Engineer: The target is the bacterial UPF0102 protein FXF47_03565: MKNNQDKGSAGEKKALEYLKKNDYKIIDTNFNSKFGEIDIIAEKGENLVFVEVKYRKGNSYGSPLEAITRKKQRTIIKVSRYYLLLNGEKYLKYYIRYDVIGIKGNNLEHIKGAFYE

The starting nanobody, numbered sequentially along its chain, is: QVQLQESGGGLVQAGGSLRLSCAASGNIPIIVAAGWYRQAPGKEREFVASINILGSTSYADSVKGRFTISRDNAKNTVYLQMNSLKPEDTAVYYCAVLVISTSGRSSPSNYWGQGTQVTVSS

Analyst: All structures and binding outcomes here are predicted from computed complexes, not measured.

Engineer: The first mutant combines G35W in the nanobody's CDR1 with P108L in CDR3. How does it fare?

Analyst: It is less likely to bind than the starting design, by the model. G35 originally just grazes target L92, while P108 rests against target R81 and L84. The mutant cannot be placed reliably, so its contacts are unknown. Tryptophan may crowd a spot that suits glycine, or losing proline may loosen the loop.

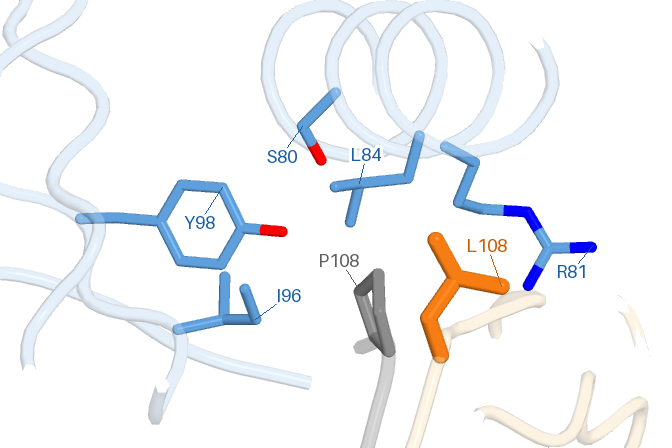
P108L, overlaid on the earlier pose, is shown with the old side chain gray, the new one orange and target S80, R81, L84, I96 and Y98 blue. Only one of the repeated predictions is pictured each time, with dashes for its possible hydrogen bonds; the discussion ignores those that don't recur across predictions.

Engineer: What about G35Y together with S107P in CDR3?

Analyst: This is expected to be a far weaker binder. In the starting design, S107 hydrogen-bonds to the backbone of target E117, and proline has no hydroxyl to offer. Tyrosine again puts a large ring where glycine lies near target L92. No dependable complex emerges, so either replacement could be responsible.

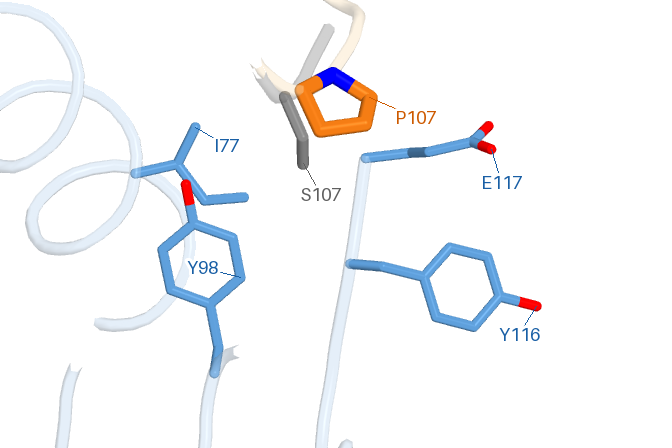
S107P is overlaid on the earlier pose near target I77, Y98, Y116 and E117.

Engineer: And L98F alone, in CDR3?

Analyst: The model makes it less likely to bind. Binder L98 sits against L84 and G88 in a helical part of the target, and the mutant's placement is uncertain. Glycine lets a neighbor come close to the helix, so a plausible reading is that leucine fits a space too tight for a rigid ring.

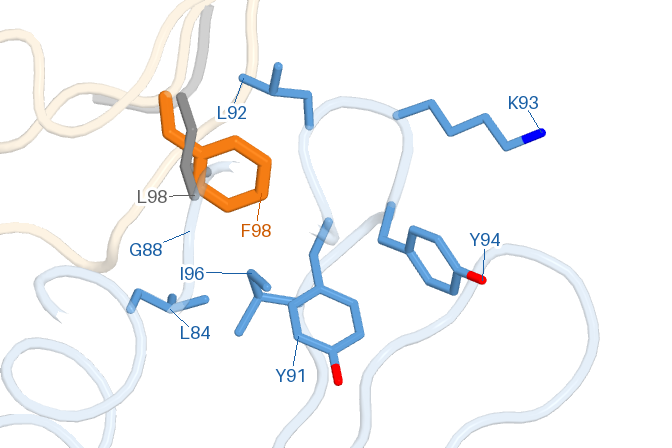
L98F is shown among target L84, G88, Y91, L92, K93, Y94 and I96.

Engineer: How do N52R and I53T in CDR2 do together?

Analyst: They are expected to give a weaker binder. Beforehand, N52 touches and hydrogen-bonds to target E89, and I53 lies against target L85. Afterwards there is no trustworthy arrangement to inspect. Arginine may be too long here despite its charge complementing glutamate, and threonine offers leucine less nonpolar surface.

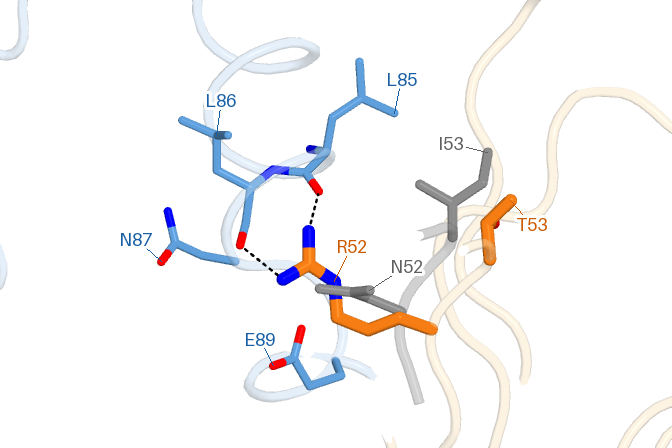
N52R and I53T appear beside target L85, L86, N87 and E89.

Engineer: What happens with two prolines in CDR3, G104P and S107P?

Analyst: The mutant is about as likely to bind, by the model, so the starting design remains the running best. Position 104 goes from brushing target R81 to brushing both I77 and R81. Position 107 trades its bond to target E117 for packing against Y98 and Y116. Binder S103 gains a backbone hydrogen bond to target R81, but binder R105 meets the like-charged target R74, so gains and costs may cancel. Since P107 is tolerated here, G35Y is the likelier cause of the earlier large drop.

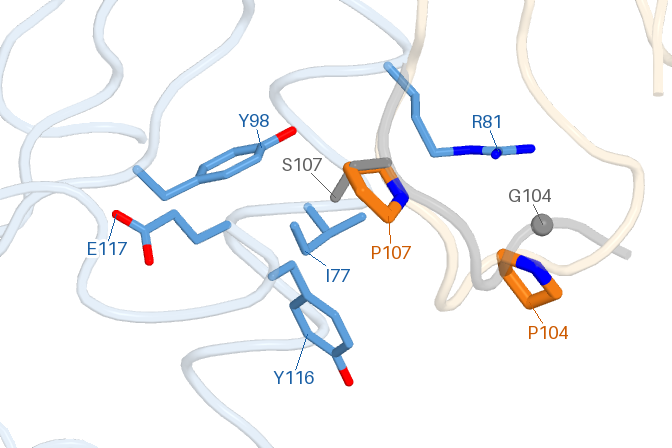
G104P and S107P are shown with target I77, R81, Y98, Y116 and E117.

Engineer: What does V32A in CDR1 do?

Analyst: It makes binding more likely, by the model, and becomes the running best. Both valine and alanine contact target L85, so the contacts do not explain the gain. The smaller side chain may let nearby residues settle more comfortably.

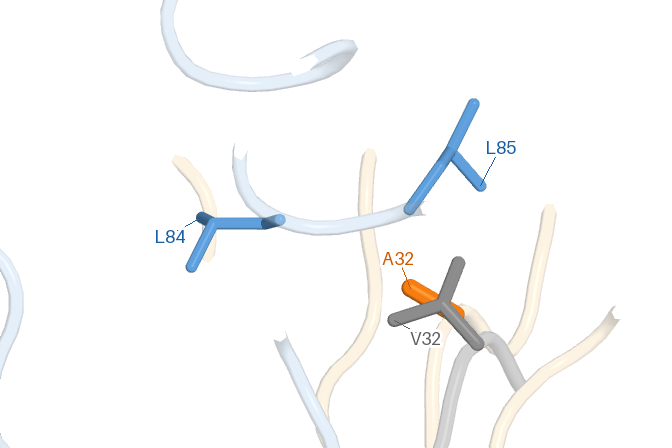
V32A is shown next to target L84 and L85.

Engineer: On that background, what about I51R in CDR2 with S103A in CDR3?

Analyst: Expected binding is about the same, and neither is kept. Isoleucine and arginine alike only skim target E89. The backbone hydrogen bond from binder S103 to target R81 disappears, while binder S56 gains a hydrogen bond to target E89, perhaps an even trade.

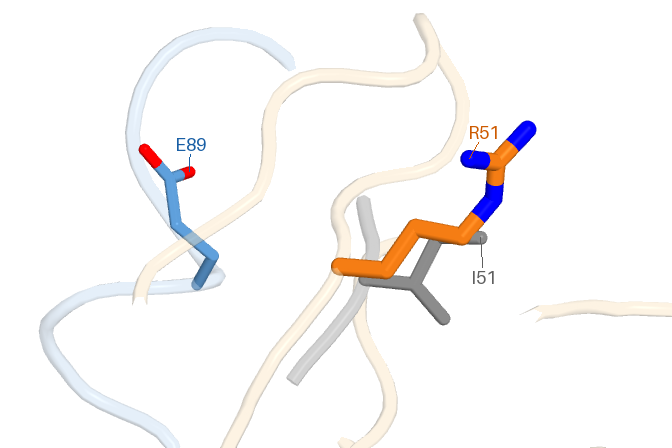
I51R is shown with target E89.

Engineer: And I100S in CDR3?

Analyst: That is expected to be a weaker binder. I100 lies against target R81 and L85, whereas serine hardly reaches R81 and loses L85. Arginine's hydrocarbon stem and the leucine probably form a nonpolar patch that a small polar residue leaves uncovered.

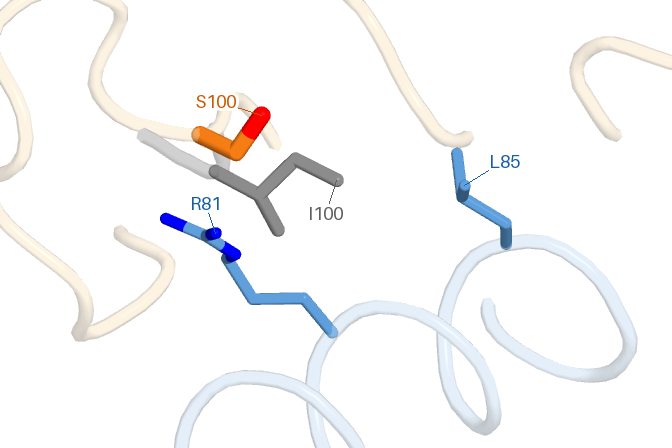
I100S appears beside target R81 and L85.

Engineer: What about I100F, paired with N110S in the same loop?

Analyst: The pair is expected to make a stronger binder, and both join V32A in the running best. F100 keeps target R81 and L85 and adds L84. N110 hydrogen-bonds to the backbone of target L92 and Y94, while serine keeps only the L92 bond. Elsewhere, binder S101 gains a backbone hydrogen bond to target E117, and binder S107 touches target I96 and bonds to its backbone, though binder S106 loses its bond to target R81. Fuller coverage of the helix by the ring is a reasonable explanation, but the two replacements cannot be credited separately.

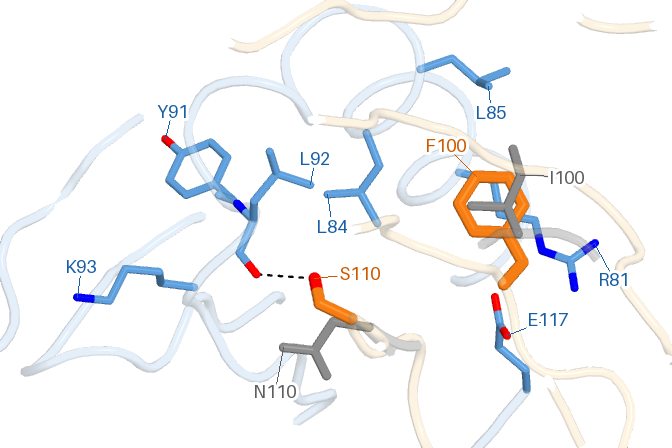
I100F and N110S are shown with target R81, L84, L85, Y91, L92, K93 and E117.

Engineer: From there, how does F100Y compare?

Analyst: It is far less likely to bind, by the model. Phenylalanine's packing against target R81, L84 and L85 gives way to a complex too uncertain to read. Tyrosine adds only a hydroxyl, which suggests that the ring's tip has no room or no partner for a polar group.

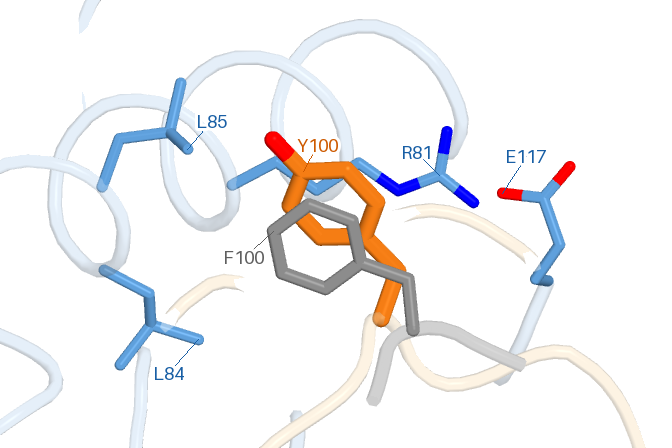
F100Y is shown near target R81, L84, L85 and E117.

Engineer: And F100R?

Analyst: A much weaker binder is expected, again with no reliable placement. Arginine would bring a positive charge beside target R81 and two leucines, probably a poor substitute for the nonpolar ring. F100 stays.

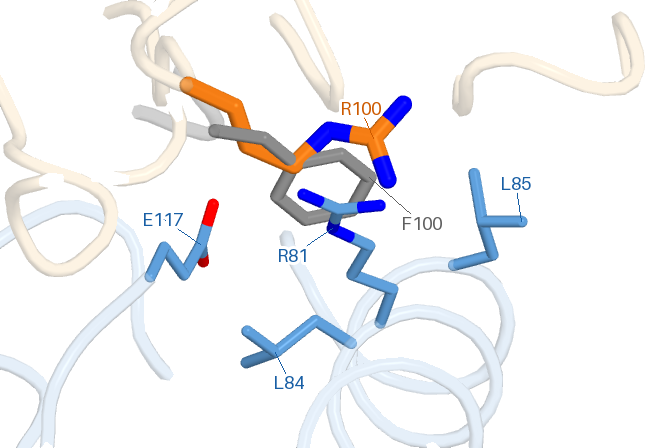
F100R is shown near target R81, L84, L85 and E117.

Engineer: Back in CDR2, what does I53F do?

Analyst: By the model it is more likely to bind, and it becomes the running best. Phenylalanine keeps isoleucine's contact with target L85, and the two backbones now form a hydrogen bond there. Binder S50 and N52 lose their hydrogen bonds to target E89. The ring may seat the loop against the helix in a way that outweighs those losses.

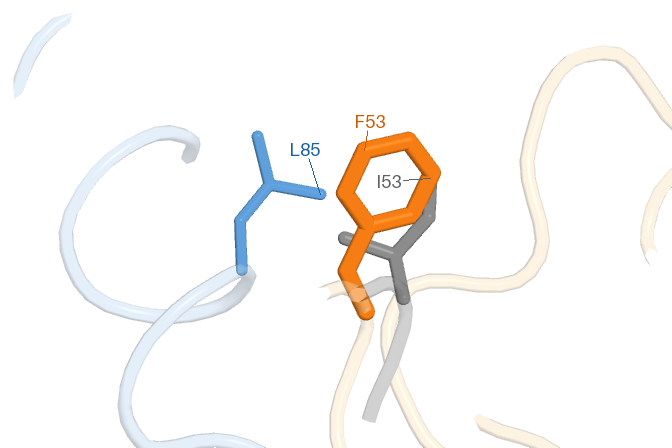
I53F appears beside target L85.

Engineer: How about F100W with S110R?

Analyst: This mutant is expected to be a far weaker binder, which the contacts do not readily explain. Tryptophan touches target R81, L84 and L85, just as phenylalanine does. R110 keeps the bond to the backbone of target L92, adds one to that of K93, and leans on L92 and Y95. Binder P108 shifts from target I96 to R81, and binder N52 loses a bond to the backbone of target L86. The extra bulk may disturb the overall fit, but neither replacement can be singled out.

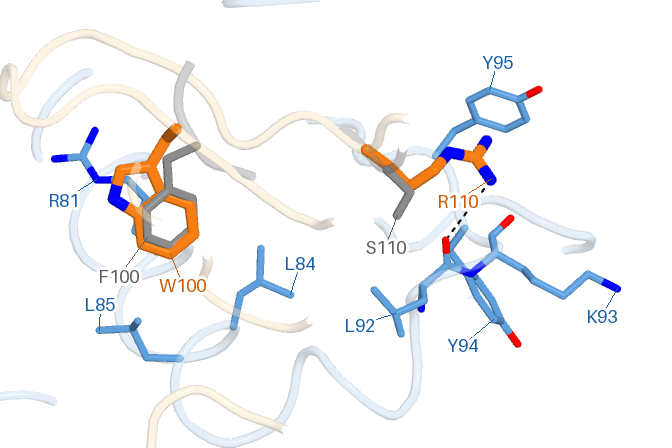
F100W and S110R are shown with target R81, L84, L85, L92, K93, Y94 and Y95.

Engineer: What is the outcome for F53L?

Analyst: Binding is far less likely, by the model. Leucine still touches target L85, but the backbone hydrogen bond is gone. Binder N52 regains its bond to target E89, which apparently does not make up for losing the ring.

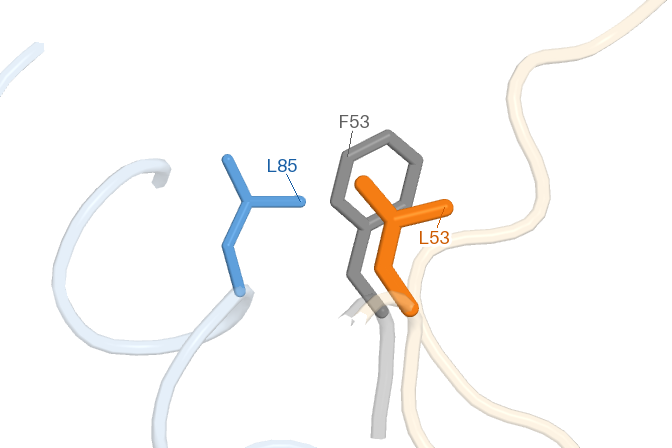
F53L is shown beside target L85.

Engineer: And L54F in CDR2 with S107A in CDR3?

Analyst: Together they are expected to give a stronger binder, and both enter the running best. L54 contacts target L86, while phenylalanine spans L85 and L86. Alanine at 107 gives up serine's bond to the backbone of target I96 but nestles against both I96 and Y98. Each extends nonpolar contact, so either or both could account for the gain.

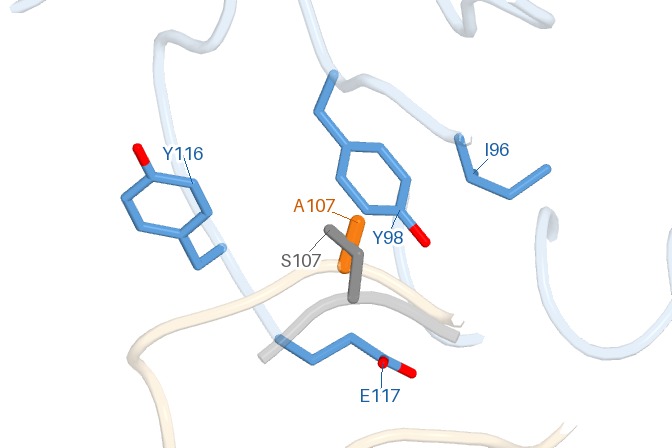
S107A is shown among target I96, Y98, Y116 and E117.

Engineer: With those in place, how does F53L fare?

Analyst: It is again less likely to bind, by the model, though the drop is smaller. As before, contact with target L85 survives and the backbone bond does not. Binder F54, now also on that leucine, may cushion the loss.

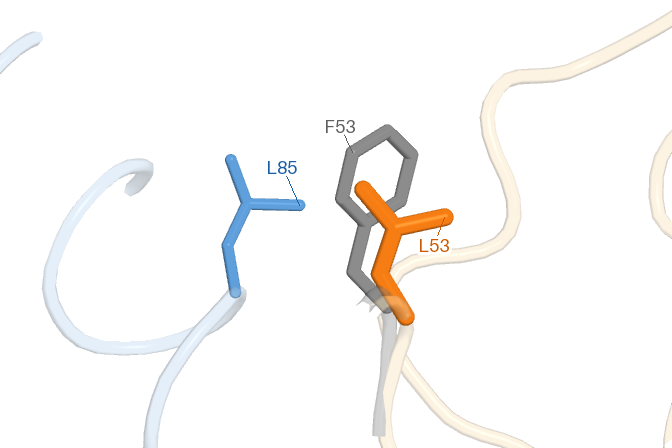
F53L is again drawn with target L85.

Engineer: What about F53V?

Analyst: A weaker binder is expected. Valine also touches target L85 without the backbone bond. Isoleucine, leucine and valine all share this pattern, which suggests that the ring's shape matters beyond simply being nonpolar.

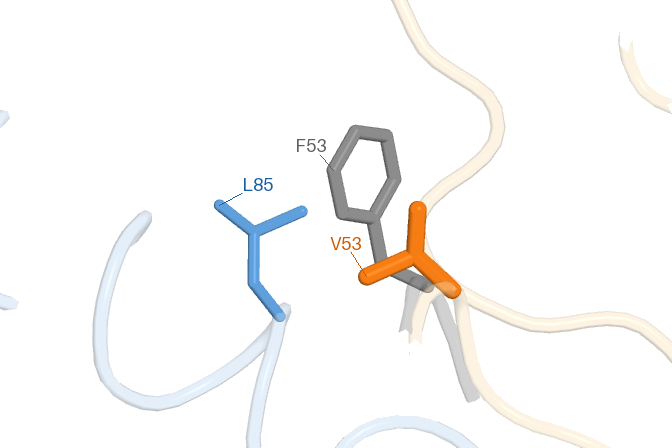
F53V appears next to target L85.

Engineer: And I51Q in CDR2?

Analyst: It is about equally likely to bind, by the model, and is not carried forward. Either side chain makes only glancing contact with target E89. Binder A107 gains contact with target Y116, while binder S101 and G104 lose backbone hydrogen bonds to target E117, and S101 also stops packing there. Those particular links may be dispensable.

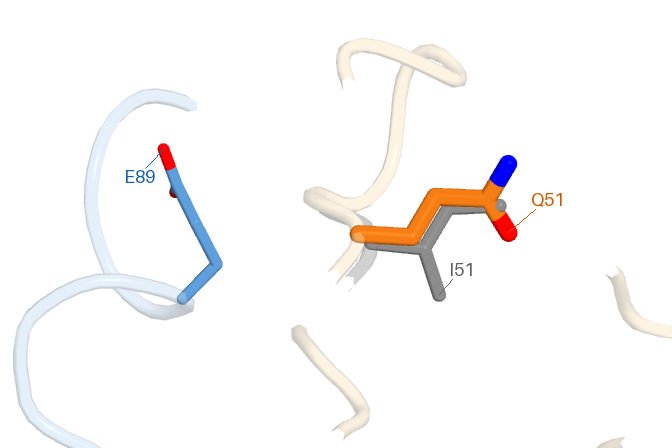
I51Q is shown with target E89.

Engineer: Which design is best overall?

Analyst: The one carrying V32A, I53F, L54F, I100F, S107A and N110S. It is expected to be a far stronger binder than the start, and its interface is predicted with confidence. Its sequence is: QVQLQESGGGLVQAGGSLRLSCAASGNIPIIAAAGWYRQAPGKEREFVASINFFGSTSYADSVKGRFTISRDNAKNTVYLQMNSLKPEDTAVYYCAVLVFSTSGRSAPSSYWGQGTQVTVSS

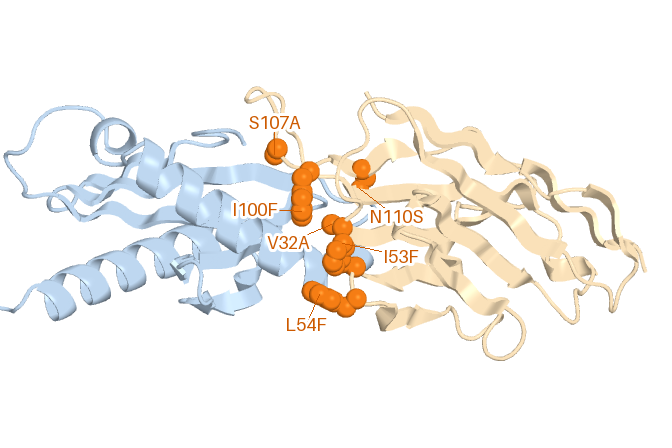
The whole final complex shows the target in pale blue, the binder in pale orange and the side chains that differ from the start as orange spheres.

Engineer: So what does this target want from a binder?

Analyst: The predictions favor well-fitted nonpolar cover for the target's helical surface. Binder F100 lies over target R81, L84 and L85, and binder L98 over target L84 and G88. Binder F53 meets target L85 with both packing and a backbone hydrogen bond, and binder F54 spans target L85 and L86. Nearby, alanine is favored over valine at binder position 32.

Around that core, binder A107 and P108 cover the target's strand residues I96 and Y98, while framework Y37 and W112 meet the target's loop at K93. Small polar side chains, binder N52 and S110, bond to the target backbone at L86 and L92, and the CDR3 backbone bonds to target R81 and E117. Support for F54, A107 and S110 comes only from paired replacements, and binder position 51 appears tolerant.

In the binder, the predictions disfavor serine, tyrosine or arginine at 100, aliphatic residues in place of F53, and phenylalanine at 98. Large rings at 35, N52R with I53T, and F100W with S110R also fare poorly, though only as parts of double mutants. Overall, a close nonpolar fit seems to count for more than added bulk or extra side-chain hydrogen bonds.